The target is Regulator of microtubule dynamics protein 1-like, from Aculeata, possibly a single domain of it.

Target sequence: MLTTKLCTISSFTAMGIWGLTKKRGDNEAIITTKEVLIAKADALYEQEQYQEIHDPLINYKDSGDIEIIWRLCRAMYKLSKIVSEVDGKKLIFEAYDLILEALEIKEDNWAPHKWASILLNSKTLYEGVKAQIKESYNIKKHMLVYFMIIY

Starting binder sequence: PRLWRELRRLPLLLRRMFRFLDEFAENAEELDDDDEEAFQYYWNGWLYDFENNFPGFNDDDIEPLRRRRRAA

Nothing here was tested at the bench: the structures and all effects on binding are computed predictions.

The first design makes Leu14→Phe in the binder's first helix, where the leucine rests against target Phe147. It ranks level with the starting sequence, which remains the baseline. The phenylalanine meets the same target ring and finds no other partner, so the extra bulk seems to add nothing.

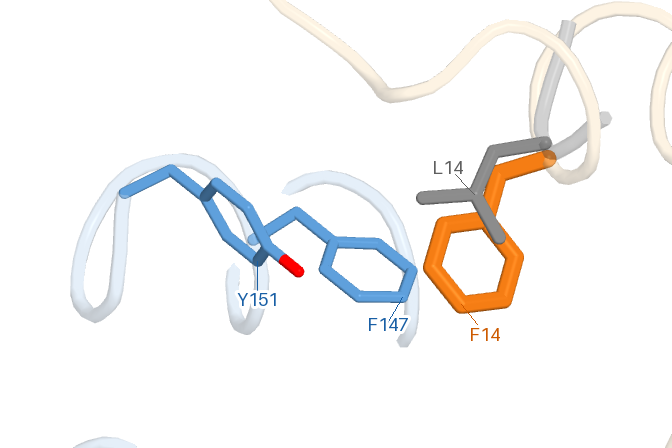
Leu14→Phe beside target Phe147 and Tyr151, with the old side chain gray, the new one orange and target residues blue. These views use one predicted model apiece and draw its polar contacts as dashes; the text follows the consensus of the predictions, so the two can differ.

Gly56→Asp adds a side chain in the loop after the second helix, where the glycine has no lasting contact with the target. The design ranks higher and becomes the baseline. The binder shifts its pose, and Asp56 forms salt bridges with target Arg74 and Lys114, hydrogen-bonds to Trp115 and lies against Trp70 and Trp110. A carboxylate suits this cluster of positive charges and indole rings, which probably outweighs the packing lost elsewhere, at target Val129, Lys130 and Met143.

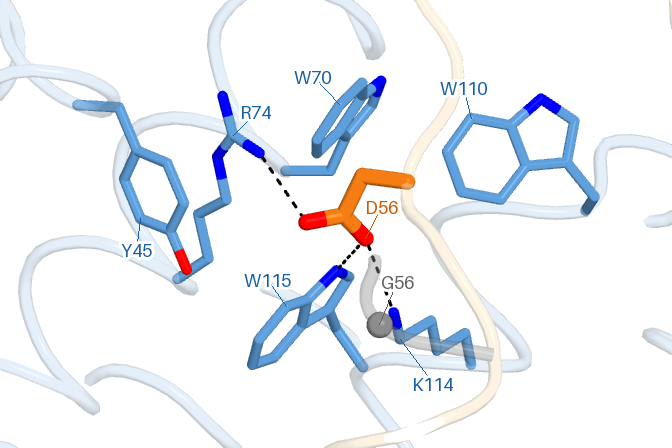
Gly56→Asp among target Tyr45, Trp70, Arg74, Trp110, Lys114 and Trp115, with the old binder superposed on the new pose.

Leu10→Lys replaces another first-helix leucine that leans on target Phe147. This design scores far below the baseline and is dropped. The model cannot place the binder reliably, so there are no new contacts to read. In this version of the binder, the hydrophobic contact may be needed to seat the helix.

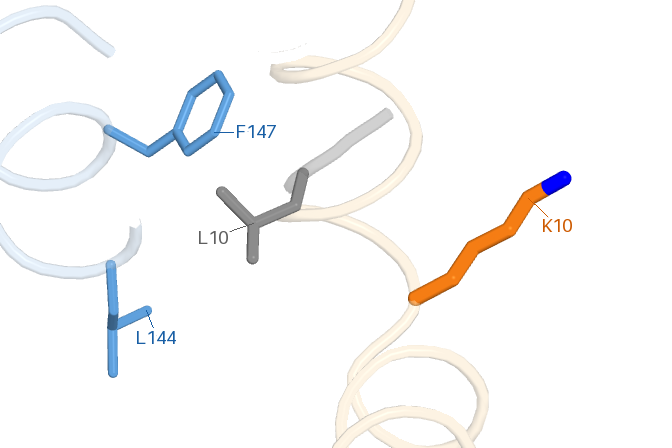
Leu10→Lys near target Leu144 and Phe147, with the variant overlaid on the earlier pose.

In the second helix, Asn44→Arg changes a residue that hydrogen-bonds to target Gln132. The modelled interaction gets weaker, and the asparagine stays. Arg44 finds no stable partner, while binder Leu47 and Phe50 lose their packing on target Ile139 and Phe147, respectively. The short amide likely fits a spacing that the long, charged arginine cannot.

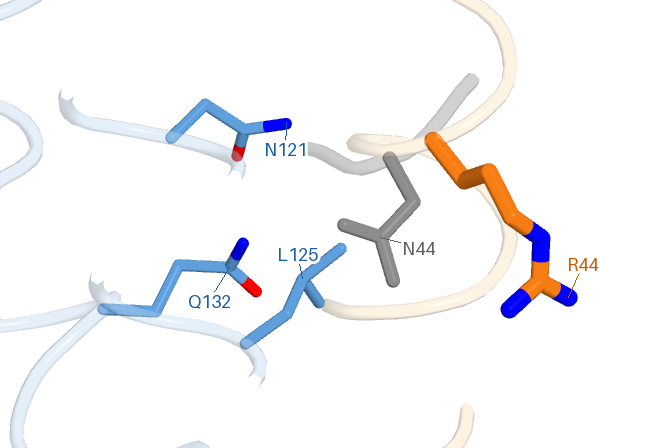
Asn44→Arg with target Asn121, Leu125 and Gln132.

Glu29→Asp + Asn44→Arg combines the same replacement of Gln132's hydrogen-bond partner with a shortening of a binder loop glutamate that has no regular target contact. The pair ranks lower and is set aside. Asp29 gains a salt bridge to target Lys134, but Arg44 is again unengaged. The new ion pair apparently does not cover the cost of the arginine.

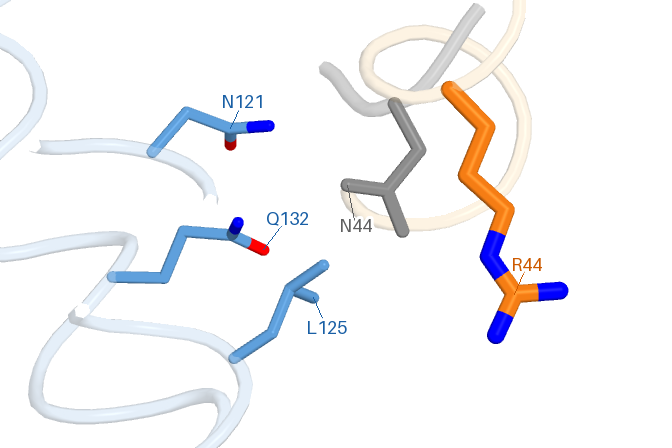
Asn44→Arg from the double mutant, near target Asn121, Leu125 and Gln132.

Next comes Leu47→Pro + Phe57→Tyr. The leucine, in the second helix, touches target Asn121 and Ile139, and the loop phenylalanine sits against target Trp110, Tyr146 and Ile150. The combination is predicted to be severely damaging and is discarded. No trustworthy pose emerges. Proline is the natural suspect because it interrupts a helix's backbone hydrogen bonds, though the tyrosine's added hydroxyl cannot be cleared.

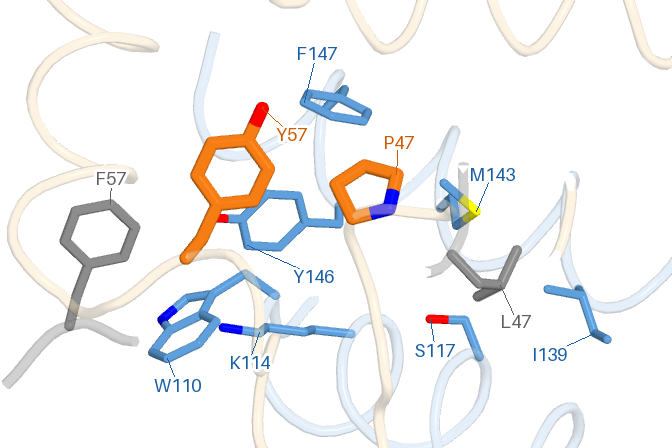
Leu47→Pro + Phe57→Tyr overlaid on the earlier pose, with target Trp110, Lys114, Ser117, Ile139, Met143, Tyr146 and Phe147.

Phe18→Tyr + Asp56→Trp alters a first-helix ring lying on target Lys140 and Leu144, along with the aspartate that bridges target Arg74 and Lys114. The design ranks far worse, so the baseline holds. Again the binder's placement is uncertain. Tryptophan cannot make the aspartate's salt bridges and may crowd that site, a plausible cause, although the two mutations are not separated.

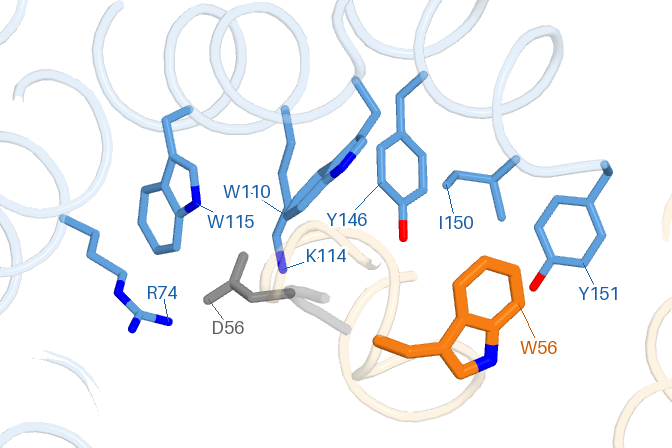
Asp56→Trp overlaid on the earlier pose, among target Arg74, Trp110, Lys114, Trp115, Tyr146, Ile150 and Tyr151.

In Glu6→Met + Trp43→Met, the first-helix glutamate has no persistent contact, while the second-helix tryptophan hydrogen-bonds to target Asn121 and packs with Gln132, Ser136 and Ile139. The modelled interaction gets stronger, and both methionines enter the baseline. Met6 reaches target Leu144, and Met43 keeps the tryptophan's packing partners without its hydrogen bond. Binder Asn44 now bonds to target Asn121, and binder Gln40 meets target Leu125. A slimmer, flexible side chain may let the second helix settle, but either mutation could be responsible.

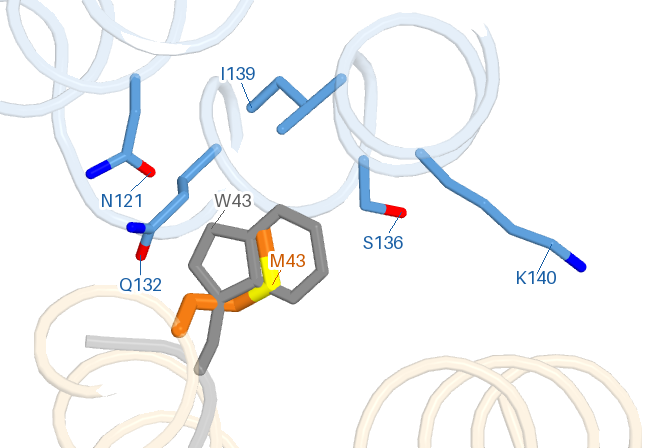
Trp43→Met with target Asn121, Gln132, Ser136, Ile139 and Lys140.

Leu10→Lys returns on this new baseline, where the leucine still contacts target Phe147. This time it is predicted to be tolerated, with no real gain, and the leucine is kept. Lys10 only grazes Phe147. The contrast with the earlier result suggests that dependence on Leu10 varies with the rest of the binder. Perhaps the methionines now supply enough support.

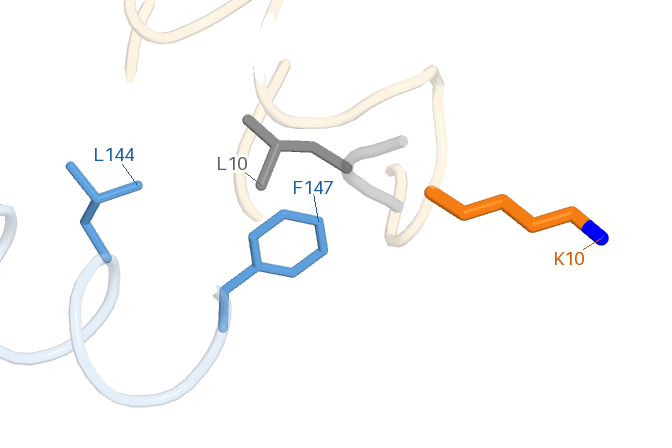
Leu10→Lys near target Leu144 and Phe147.

Leu47→Glu + Phe57→Pro replaces a leucine now nestled among target Ser117, Ile118, Asn121, Ile139 and Met143, and a phenylalanine lying on target Trp110 and Ile150. It scores below the baseline and is not kept. Glu47 turns toward polar partners, making a salt bridge with target Lys81 and hydrogen bonds to Tyr77, Asn121 and the backbone of Ser122. Pro57 touches the same residues as the phenylalanine. Since the glutamate looks well satisfied, the proline's smaller surface or restricted backbone may be the cost.

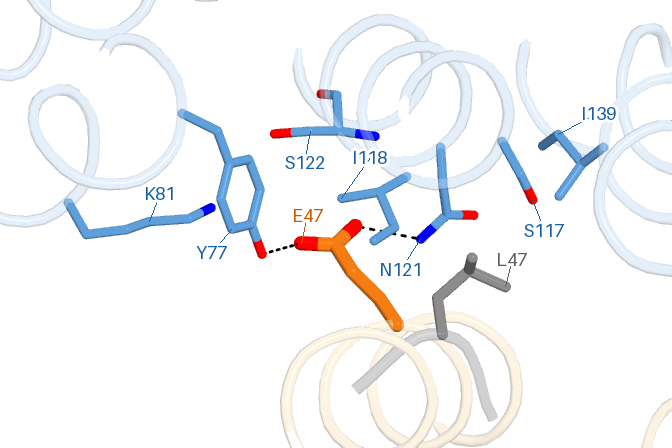
Leu47→Glu among target Tyr77, Lys81, Ser117, Ile118, Asn121, Ser122 and Ile139.

Ile62→Leu reshapes a third-helix side chain that just brushes target Trp110. The ranking is essentially unchanged, as is the baseline. Leucine packs more fully against the indole, but this contact seems too peripheral to matter.

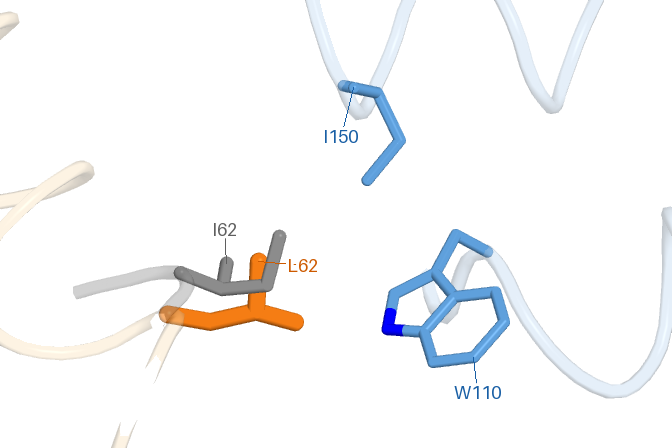
Ile62→Leu beside target Trp110 and Ile150.

Arg2→Glu + Asn44→Arg reverses a charge near the binder's N-terminus, with no settled target partner, and replaces an asparagine that now bonds to target Asn121 and Gln132 and touches Leu125. The design ranks worse and goes no further. Neither new side chain engages the target, and binder Gln40 loses target Leu125 as well. As before, losing the asparagine's hydrogen bonding is the likeliest cause.

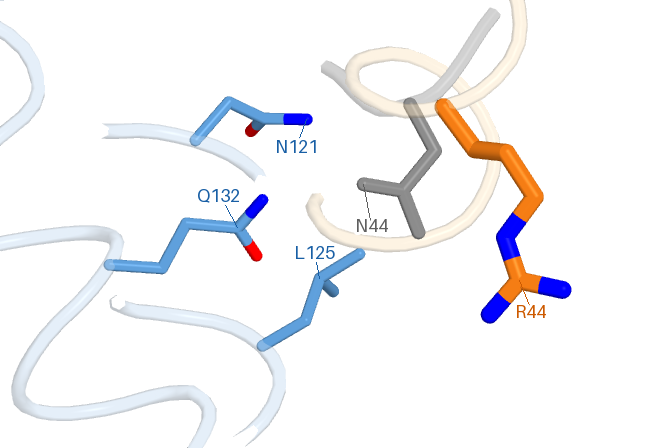
Asn44→Arg shown against target Asn121, Leu125 and Gln132.

Ile62→Leu + Leu65→Ile swaps isomers at third-helix positions that lightly touch target Trp110 and Ile150, respectively. The pair scores on a par with the baseline and is not adopted. Leu62 again packs against Trp110, while Ile65 has no consistent contact. The exact branching here appears unimportant.

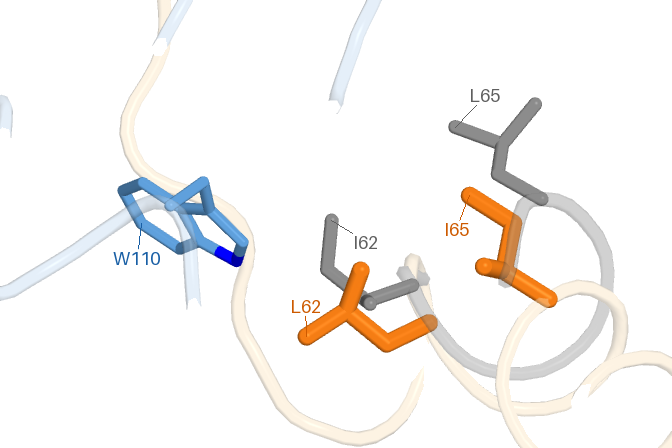
Ile62→Leu + Leu65→Ile with target Trp110, the old binder superposed on the new pose.

Leu31→Phe + Phe54→Leu changes two binder loop residues. The leucine skims target Ile133, while the phenylalanine lies against target Tyr146 and Tyr151 and makes a backbone hydrogen bond to Lys114. The modelled interaction gets much weaker, and both mutations are dropped. Phe31 makes no stable contact, and Leu54 retains Lys114 and Tyr146 but loses Tyr151. The missing aromatic packing may contribute, yet the contact changes are modest for so large a fall, and either mutation could also disturb the binder's fold.

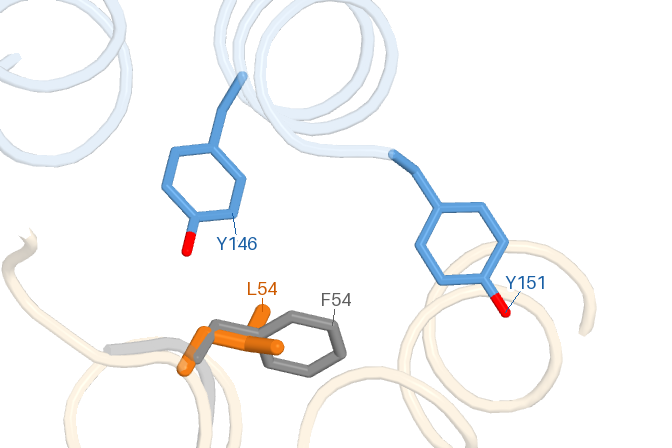
Phe54→Leu beside target Tyr146 and Tyr151.

Leu65→Ile is then made alone, at the third-helix position that only just reaches target Ile150. It is predicted to be tolerated, no more, and the baseline stands. Here the isoleucine packs with target Ile150 and Tyr151. That contact was absent in the double mutant, which ranked much the same, so it probably contributes little.

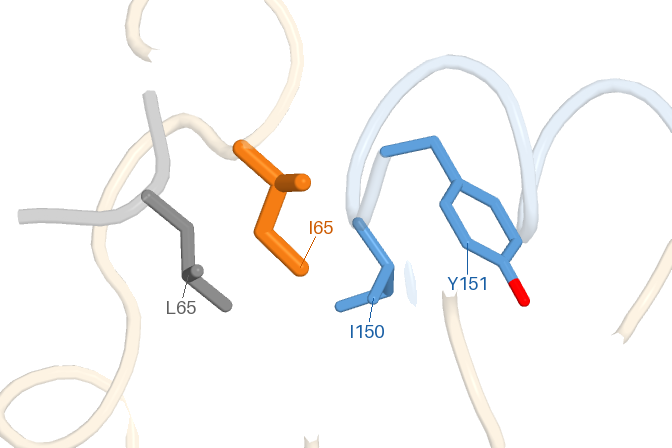
Leu65→Ile near target Ile150 and Tyr151, with the old binder superposed on the new pose.

Phe18→Asn + Leu47→Glu puts polar residues in place of the ring on target Lys140 and Leu144 and the leucine among target Ser117, Ile118, Asn121, Ile139 and Met143. The combination is predicted to be advantageous and becomes the baseline. Asn18 hydrogen-bonds to target Lys140, and Glu47 rebuilds its network with target Tyr77, Lys81, Asn121 and the Ser122 backbone. Binder Leu13 and Met17 pick up target Met143 and Ile139, respectively, while binder Asn44 lets go of target Asn121 and Leu125. Both new side chains find complementary partners, which likely offsets the lost hydrophobic surface. Glu47 makes the same bonds in the lower-ranking design with Pro57, so the gain can be credited only to the pair.

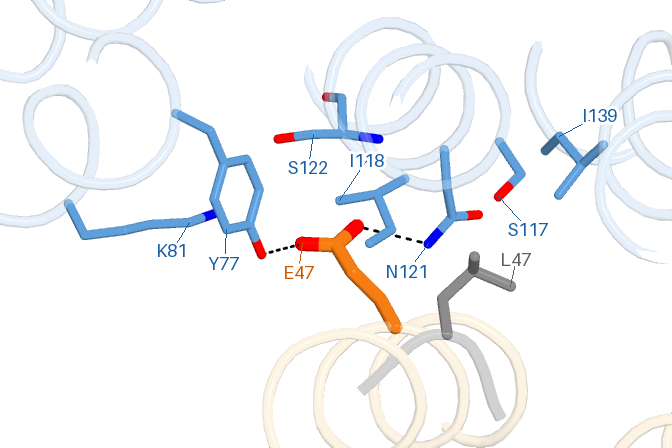
Leu47→Glu with target Tyr77, Lys81, Ser117, Ile118, Asn121, Ser122 and Ile139.

Arg8→Phe changes a first-helix residue with no sustained target contact. The design ranks lower, and the arginine remains. Phe8 finds no partner either, and binder Arg66 loses its packing and backbone hydrogen bond with target Ile150. The effect looks indirect, perhaps a change in how the binder's helices sit together.

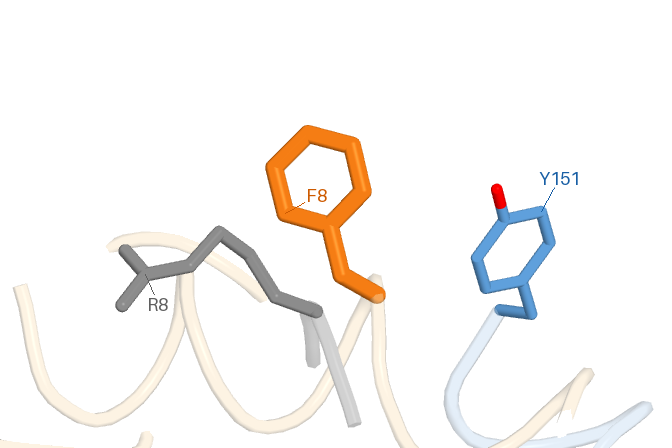
Arg8→Phe with target Tyr151.

Asn53→Val sits at the end of the second helix, where the asparagine bonded to target Lys114 in the starting design but now has no regular contact. It scores far below the baseline and is rejected. Valine makes no contact either, and the packing reshuffles, with binder Leu13, Met17 and Trp46 losing target Met143, Ile139 and Ser117, respectively. These shifts do not clearly explain the size of the drop. Asparagine often suits the turn at a helix end, and a β-branched valine may distort the loop that presents Asp56.

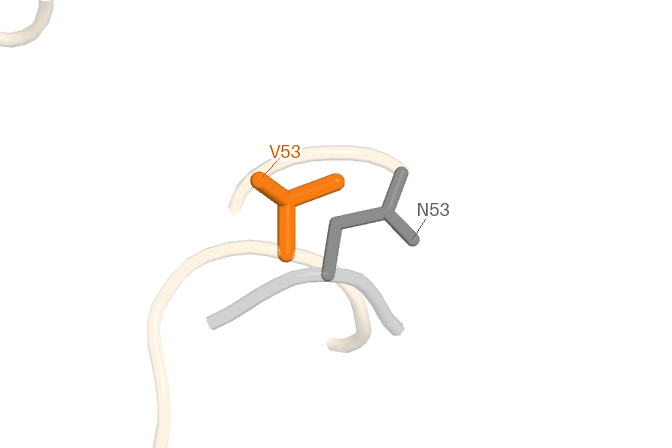
Asn53→Val, with no target residue near enough to be shown.

The best design overall carries Glu6→Met + Phe18→Asn + Trp43→Met + Leu47→Glu + Gly56→Asp. It ranks far higher than the start, and its interface is modelled with confidence.

Final binder sequence: PRLWRMLRRLPLLLRRMNRFLDEFAENAEELDDDDEEAFQYYMNGWEYDFENNFPDFNDDDIEPLRRRRRAA

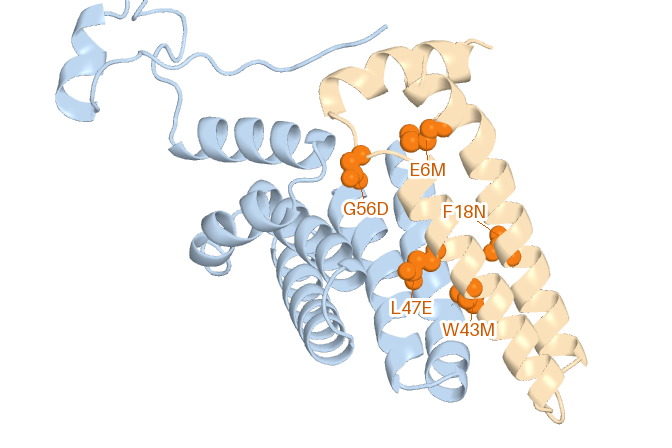
The whole final complex, with the target pale blue, the binder pale orange and the side chains that differ from the start as orange spheres.

For this target, the predictions favor a hydrophobic core bordered by well-paired polar groups. Binder Leu10, Pro11, Leu13, Leu14 and Met17 cover the target stretch from Ile139 to Tyr151, especially Met143 and Phe147. Binder Leu21, Phe24 and Phe39 extend the packing to target Ile133 and Ser136, while Met43, Trp46 and Phe50 lie along target Ile118, Asn121, Ile139 and Met143. Nonpolar side chains suit these positions, though extra bulk at 14 brings no predicted gain and Leu10 matters in only one of the two backgrounds tried.

The clearest single preference is for aspartate at binder position 56, facing target Arg74, Lys114 and Trp115. Acidic side chains also complement target Lys78 and Lys81, through binder Glu51 and Glu47. Glu47 is favored together with Asn18, which bonds to target Lys140, just as Met43 is favored together with Met6, although Met6 is not among the final contacts.

The predictions argue for keeping binder Asn44, Asn53 and Arg8, despite their lack of direct contacts in the final model, and against arginine, valine and phenylalanine in their respective places. With less certainty, since the evidence comes from paired mutations, they favor keeping the rings at 54 and 57 and avoiding proline at 47 or 57 and tryptophan at 56. Exchanging leucine and isoleucine at 62 and 65 makes little predicted difference.